Reading a minibinder against TssJ, one mutant at a time

A phenylalanine juts from a helix of TssJ, a type VI secretion system lipoprotein from Tistrella, right beside a tyrosine. Around this aromatic pair lie valine-bearing strands and loops with scattered charges, and across them sits an 86-residue helical minibinder.

Target sequence: MAIVAISLALPLQACSDRPVSDLIGTADRLFSLRFGDSAPDEAEIAILAHKDANPDAEGRASPVVLRFFQLSQPGAFQQADYFALNENPRGVLGGTLIDQGELVMAPGSSRELVFSADQRTRAIGVVAGFRDIDEARWRSLIEVDPYDLEPLQVVIDGTDVTIGLKPED

Starting binder: DLSKEELKEKIKELEKKMAEYYEMYEIVLKKLKEKKKEKEKKEKKDEEKEEKEKKLKKALEEIEAIIIEYHRMYFKYYYLYKRQSQ

Structure prediction before any mutation:
Amino acid sequence: MAIVAISLALPLQACSDRPVSDLIGTADRLFSLRFGDSAPDEAEIAILAHKDANPDAEGRASPVVLRFFQLSQPGAFQQADYFALNENPRGVLGGTLIDQGELVMAPGSSRELVFSADQRTRAIGVVAGFRDIDEARWRSLIEVDPYDLEPLQVVIDGTDVTIGLKPED
Amino acid sequence: DLSKEELKEKIKELEKKMAEYYEMYEIVLKKLKEKKKEKEKKEKKDEEKEEKEKKLKKALEEIEAIIIEYHRMYFKYYYLYKRQSQ
């Protein structure tokens, strides 16, 4: 009886016990979970929000929404307007958009996620919805090789978001 | 179709709602971190404590989804307001 219950619960655990990303739009979908443990085509992305992240008008840090994009080509993303991406990323990015996800980062927090790149993936784009969006550096992009994925890091510092290779140590 | 004043009011309302949900997010996150520290100290195992942690995680997920949607709406109305102000 216990063995049968465990076997039947495994698919339900995959549906009901999935992390936050399964319930928050496409955050886990950007990091495309696959059955089984880490596959060779999976990569880590570490996200670090500094304590001064996303300040309001009085200089107080605040949580910020991050959006991630897997892209077959970087051009449309790099030319995109923030408000157009916010409203209709599929229309703006067109066929270059492979996958997307969203999450919230509290100031001073960190998260470590995994993702699987599609064979067409050539870049990972990130945007941050800073309160001071008109003066912010809200967009960053890194080109990737889907057959040789390296661990990535996203850093949110004030009104600046960057994505790059995760440093050793 | 919304007037400049109506857009300004919607932005203000969304700012208030986002601030309320950001505060709830921080509270739930703090409680979740406290529950994890209690488990690390090897305090008594309890199925009710594990269920409470699972409920906190689910609450955090729901709050995060709400924040993301209000955030998207905020910038939609912010953009429309900005266009009418020019």

The phenylalanine is target F83, and its neighbour is Y82. The binder's second helix makes most of the contacts, with the first helix alongside. Nothing here is measured: every structure and outcome is a computed prediction. Each mutant is compared with its parent, the best design up to that point, and mutations always refer to the binder.

1. Would H71L/K76E likely compromise the binder's hold on the target? Prediction: Yes, severely, and the parent stays. On helix 2, H71 rests against target V65 and G129 and hydrogen-bonds to the G129 backbone, while K76 lies against target E87. The mutant has no reliable placement, so its contacts cannot be read. Glutamate may be repelled by E87, and leucine may fit poorly where a polar side chain sat, but the two effects cannot be separated.

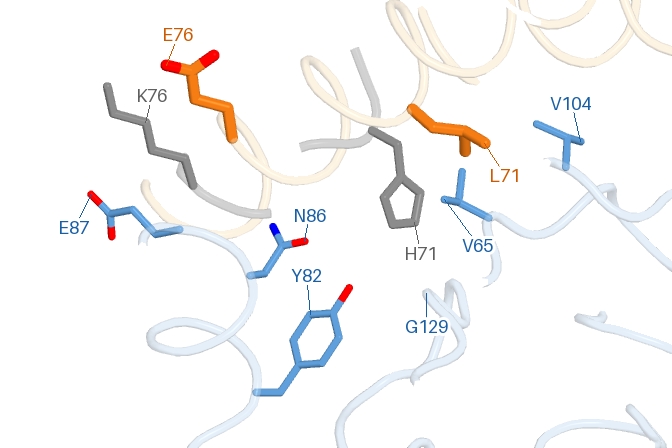
H71L/K76E near target V65, E87 and G129, with old side chains gray, new ones orange and target residues blue. In every panel, a dashed line is a polar contact in that particular model; a bond that most other predictions lack is treated as absent in the text.

2. Does E26I favour or disfavour binding? Prediction: It favours binding, and the mutant becomes the parent. The helix 1 glutamate only grazes target P63, A106 and P107, and isoleucine just brushes A106 as the binder shifts. A nonpolar side chain may suit these nonpolar neighbours better, though such faint contacts do not explain the gain.

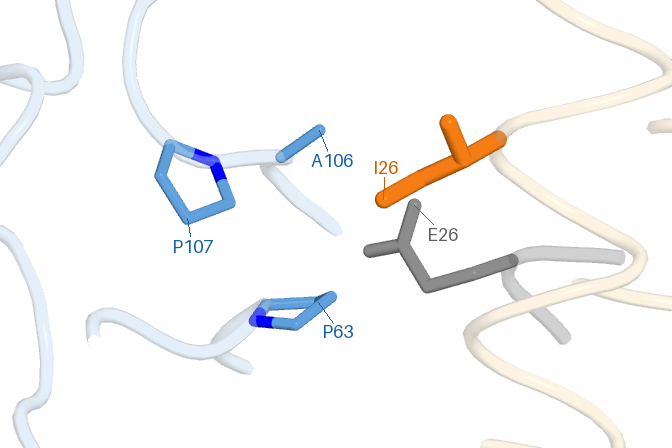
E26I with target P63, A106 and P107.

3. How does F75L alter the interaction with the target? Prediction: The interaction is greatly diminished, so F75 stays. From helix 2, its ring nestles among target Y82, F83, G129 and I133. Leucine keeps Y82 and F83 and meets N86, but reaches neither G129 nor I133. The binder moves, and although its Y22 and H71 find new partners, its Y25 loses target V104 and its Y78 loses target I133. The hollow seems to need the breadth of a ring as well as its hydrophobicity.

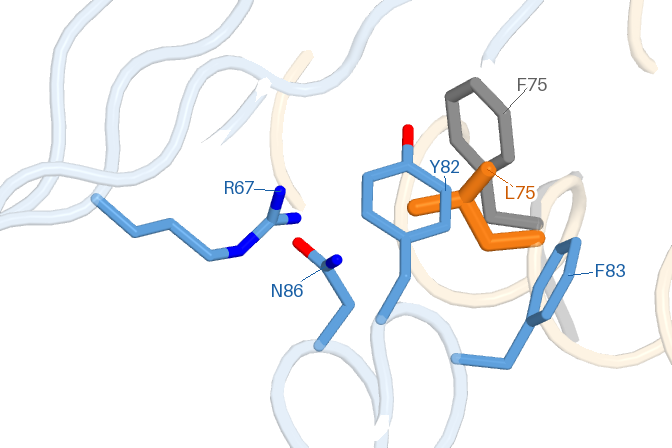
F75L with target Y82, F83 and N86, the old binder overlaid on the new pose.

4. Would E15D be likely to loosen the binder's hold? Prediction: Unlikely; the hold probably tightens, and D15 is carried forward. Both acids form a salt bridge from helix 1 to R131 in a target loop. The shorter aspartate may suit the slightly different placement, but the unchanged pairing offers no clear reason.

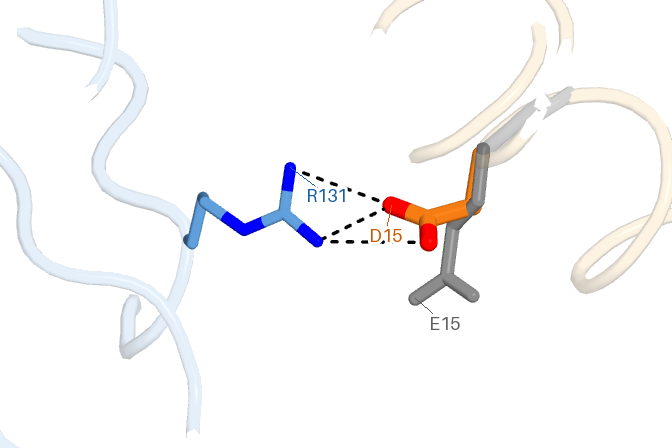
E15D with target R131.

5. Is binding favoured or disfavoured by Y25H/R72K? Prediction: It is disfavoured, and the parent stays. Histidine at 25 still lies against target V104 but lacks the tyrosine's hydrogen bond to that backbone, and binder E64 loses its own bond there. Lysine at 72 keeps the backbone hydrogen bond to target N86 and pairs with target E102, while pressing against the like-charged target R67. The lost bonds at V104 are a plausible cause, though this mutant alone cannot settle it.

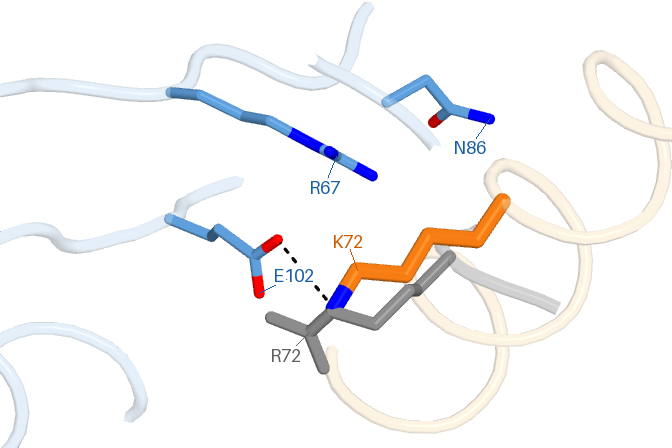
R72K with target R67, N86 and E102.

6. What does K36E/E61D do to the interaction? Prediction: It leaves the interaction essentially unaltered, and neither mutation is kept. Position 36 on helix 1 and position 61 on helix 2 have no lasting target contact before or after, which probably explains why even a charge reversal passes unnoticed.

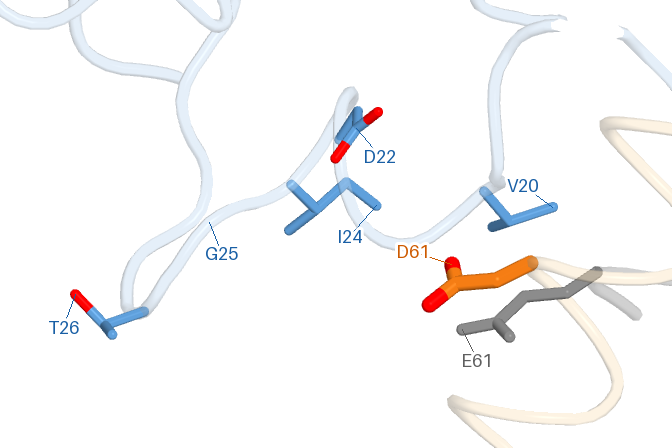
E61D near target D22, I24 and T26.

7. Would A19E/Y22F likely weaken the hold on the target? Prediction: Unlikely; the hold probably strengthens, and both helix 1 mutations join the parent. Alanine 19 has no regular partner, whereas glutamate joins D15 in pairing with target R131, despite coming near the negative target D56. At 22, phenylalanine gives up the tyrosine's hydrogen bond to the target P63 backbone and lies against both S62 and P63. The added salt bridge, the ring's new seating or both could be responsible.

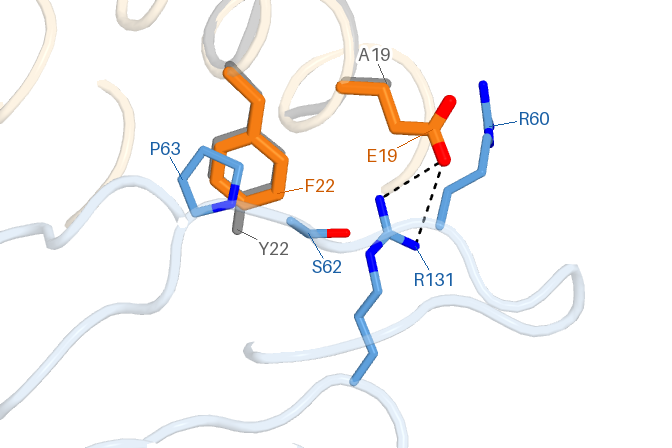
A19E/Y22F with target S62, P63 and R131, the old binder overlaid on the new pose.

8. Does E61Y work for or against binding? Prediction: It does neither, so E61 stays. Unlike the glutamate, tyrosine reaches target I24 and hydrogen-bonds to target D28. Meanwhile the binder shifts and its I68 leaves target V104, so a gain at the rim may be offset nearer the centre.

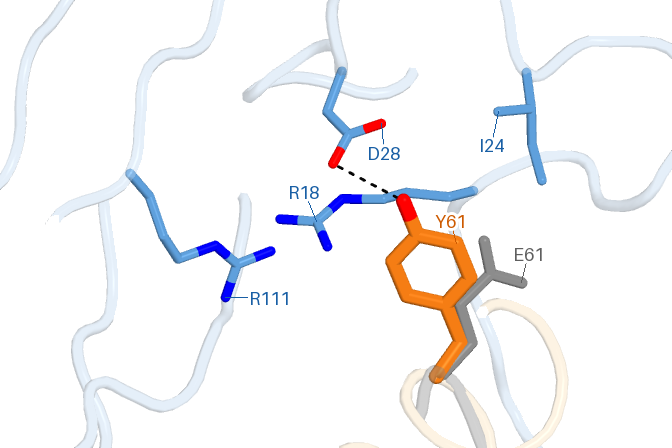
E61Y with target I24 and D28, the old binder overlaid on the new pose.

9. How does R72K/K76Y change the interaction? Prediction: It remains about the same, and the parent stays. Position 72 trades its salt bridge with target E87 for one with E102, approaches target R67 and keeps its backbone bond to N86. Tyrosine at 76 lies against E87 as lysine did, while binder I68 slips off target V104. A positive charge at 76 appears dispensable, at least in this pairing.

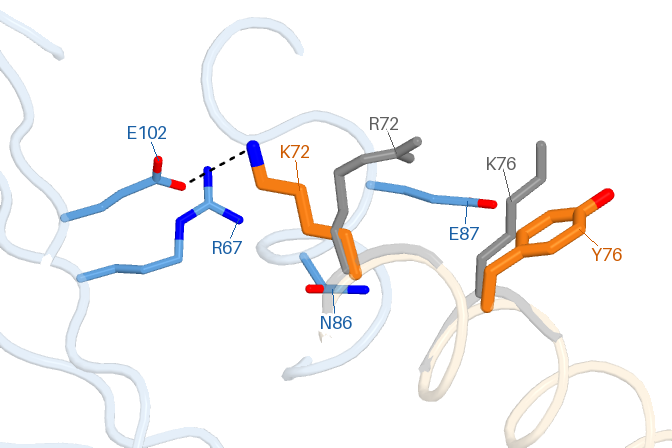
R72K/K76Y with target R67, N86, E87 and E102.

10. Would K35V/E40K be expected to compromise the hold? Prediction: Unlikely; the hold probably stays the same, and neither mutation is adopted. Old and new side chains at these helix 1 positions make no consistent contact with the target. Binder I68 again loses target V104, so that one contact seems able to lapse at little cost.

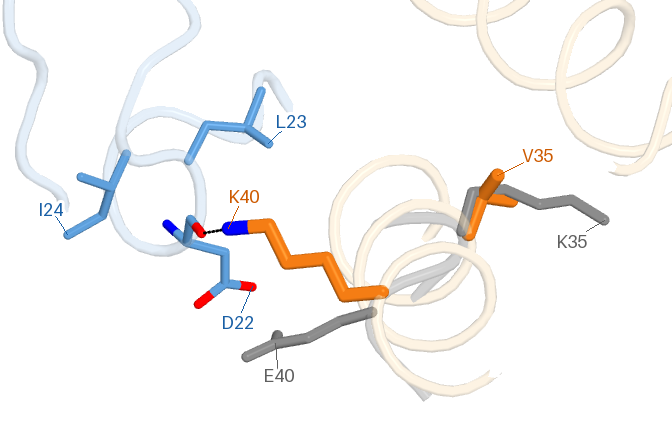
K35V/E40K near target D22, L23 and I24, the old binder overlaid on the new pose.

11. Does R72K on its own favour or disfavour binding? Prediction: It does neither, and R72 remains. Lysine again swaps target E87 for E102, leans on target R67 and preserves the backbone bond to N86. One acidic partner apparently serves as well as the other. This points to Y25H as the likelier liability in mutant 5, although the parent has changed since then.

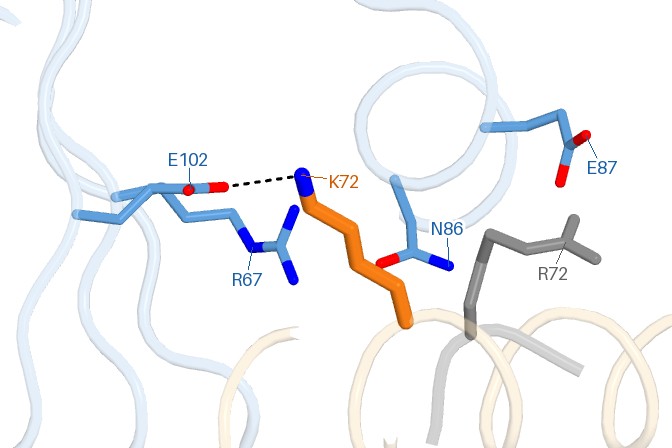
R72K with target R67, N86, E87 and E102.

12. How does L32Y affect the interaction? Prediction: The interaction is about unchanged, and L32 stays. Neither leucine nor tyrosine engages the target from this part of helix 1, so the ring presumably has nothing to add. The binder's small rearrangement once more separates its I68 from target V104.

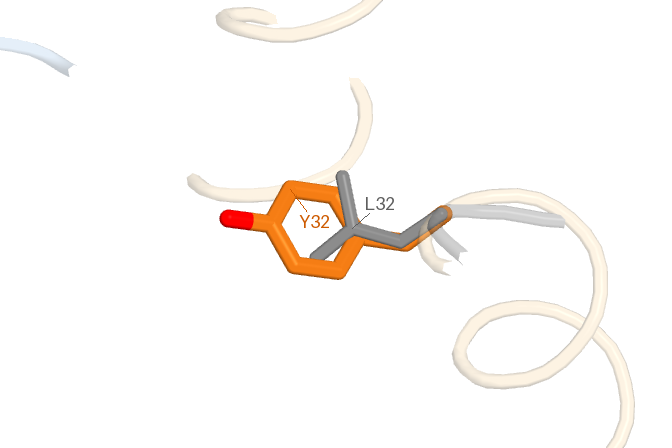
L32Y, the old binder overlaid on the new pose, with no target residue near enough to draw.

13. Is H71N likely to compromise the hold? Prediction: Unlikely; the hold probably stays as it is, and H71 is retained. Asparagine still touches target V65 but loses G129, hydrogen bond included, while binder Y78 picks up target I133. That bond therefore looks dispensable. Its loss alone probably does not account for mutant 1, leaving the leucine itself or K76E under suspicion.

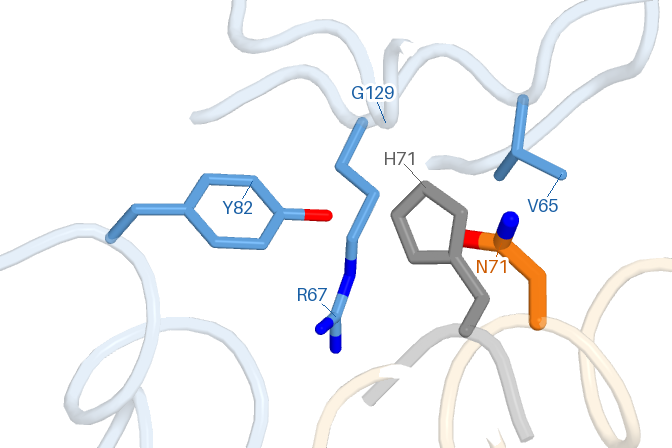
H71N with target V65 and G129.

14. Does Y79I help or hinder binding? Prediction: It does neither, so Y79 stays. Tyrosine and isoleucine both rest against target F83 from helix 2. Unlike position 75, which reaches in among several target residues, this position seems content with a nonaromatic hydrophobic side chain.

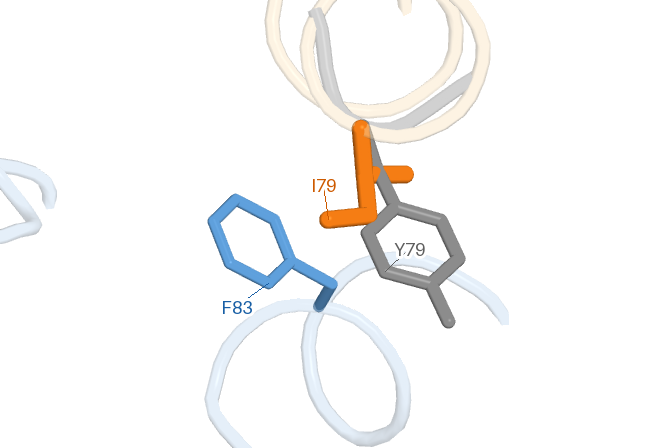
Y79I with target F83, the old binder overlaid on the new pose.

15. How does E61D alone alter the interaction? Prediction: It leaves the interaction much as it was, and the parent stays. Neither acid settles against the target, so shortening the side chain has little to disturb, in keeping with mutant 6.

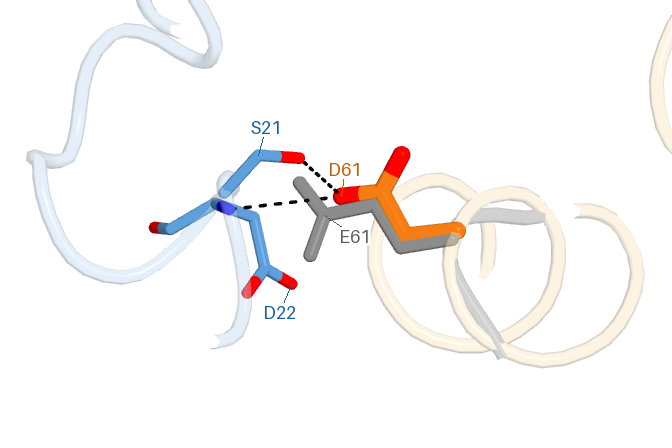
E61D near target S21 and D22, the old binder overlaid on the new pose.

16. Would K39Q likely undermine the hold? Prediction: Unlikely; the hold is probably unchanged, and K39 stays. This helix 1 position is clear of the target with either residue. Elsewhere, binder R72 switches from target E87 to E102 and nears R67, suggesting that the arginine can use either acid.

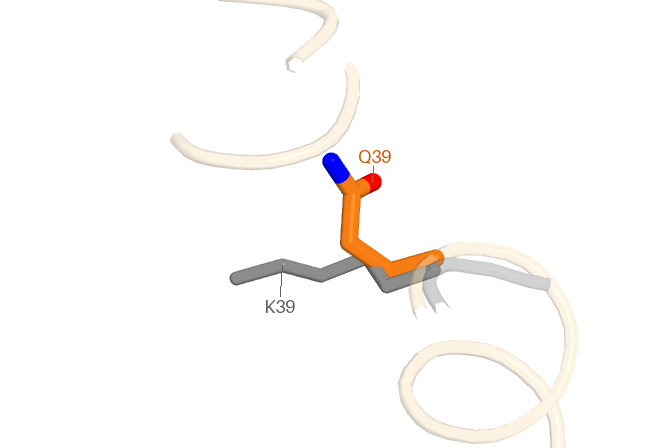
K39Q, the old binder overlaid on the new pose, with no target residue near enough to draw.

17. Is E64R/F75L favourable or unfavourable for binding? Prediction: It is strongly unfavourable, and the parent stays. On helix 2, E64 lies along target L103 and V104, hydrogen-bonds to the V104 backbone and pairs with target R111. Arginine keeps only the packing on V104. Leucine at 75 holds target Y82 and meets N86 but loses F83 and I133, and binder Y25, I26 and I68 also shed contacts. Since F75L is already very costly alone, any added harm from E64R is uncertain.

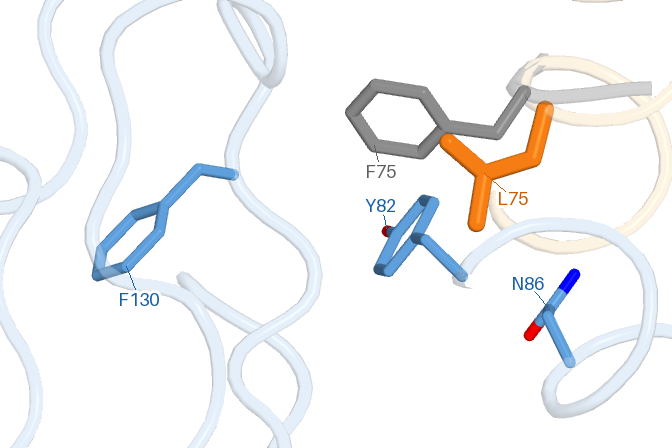
F75L with target Y82, N86 and F130, the old binder overlaid on the new pose.

18. What does F22L/F75L do to the interaction? Prediction: The interaction is sharply diminished, and neither mutation is kept. Leucine at 22 retains target P63 but not S62, and leucine at 75 again exchanges target F83 and I133 for N86. Binder R72 loses its bonds to target N86 and E87, and binder Y78 its hydrogen bond to target D134. F75L could explain the drop by itself, so the effect of F22L remains open.

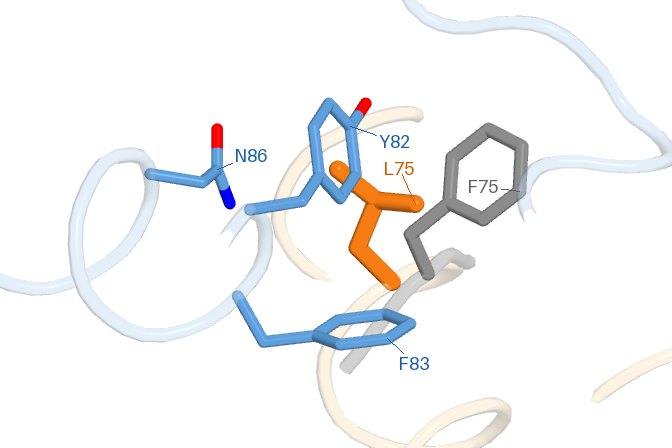
F75L with target Y82, F83 and N86, the old binder overlaid on the new pose.

The best design overall is mutant 7, which differs from the start by E15D/A19E/Y22F/E26I, all on helix 1. It is predicted to bind far better than the starting binder, with a confidently modelled interface in which I26 now rests on target P63.

Final binder: DLSKEELKEKIKELDKKMEEYFEMYIIVLKKLKEKKKEKEKKEKKDEEKEEKEKKLKKALEEIEAIIIEYHRMYFKYYYLYKRQSQ

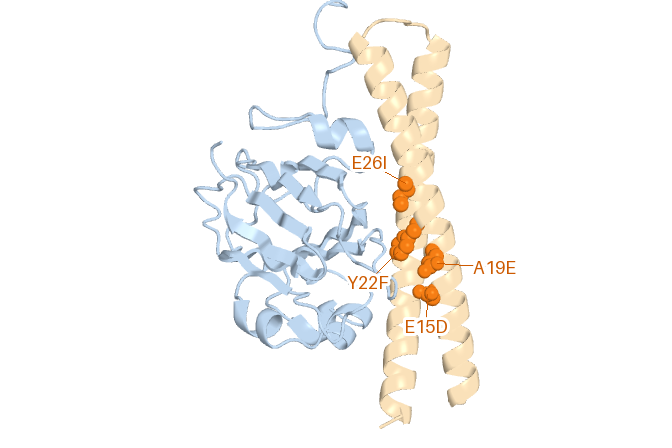
The final complex, with the target pale blue, the binder pale orange and the side chains that differ from the start as orange spheres.

What does TssJ want from a binder? Most clearly, the predictions favour an aromatic ring at binder position 75, seated among target Y82, F83 and I133. Binder Y78 and Y79 also cover F83, with isoleucine acceptable at 79, while binder Y78 and K82 bond to target D134. Along the target's strands, the favoured design places hydrophobic I67 and I68 against V104 and has Y25 and E64 hydrogen-bonding to its backbone, with E64 also pairing with target R111. Of these supporting residues, only Y79 is varied alone.

On helix 1, the predictions favour acids at 15 and 19 facing target R131, and nonpolar side chains at 22 and 26 against target P63, with 19 and 22 supported only as a pair. On helix 2, they accept histidine or asparagine at 71 and arginine or lysine at 72, while the substitutions tried at 32, 35, 36, 39, 40 and 61 bring no net benefit. They argue against leucine at 75 above all, against the H71L/K76E combination and, more tentatively, against histidine at 25.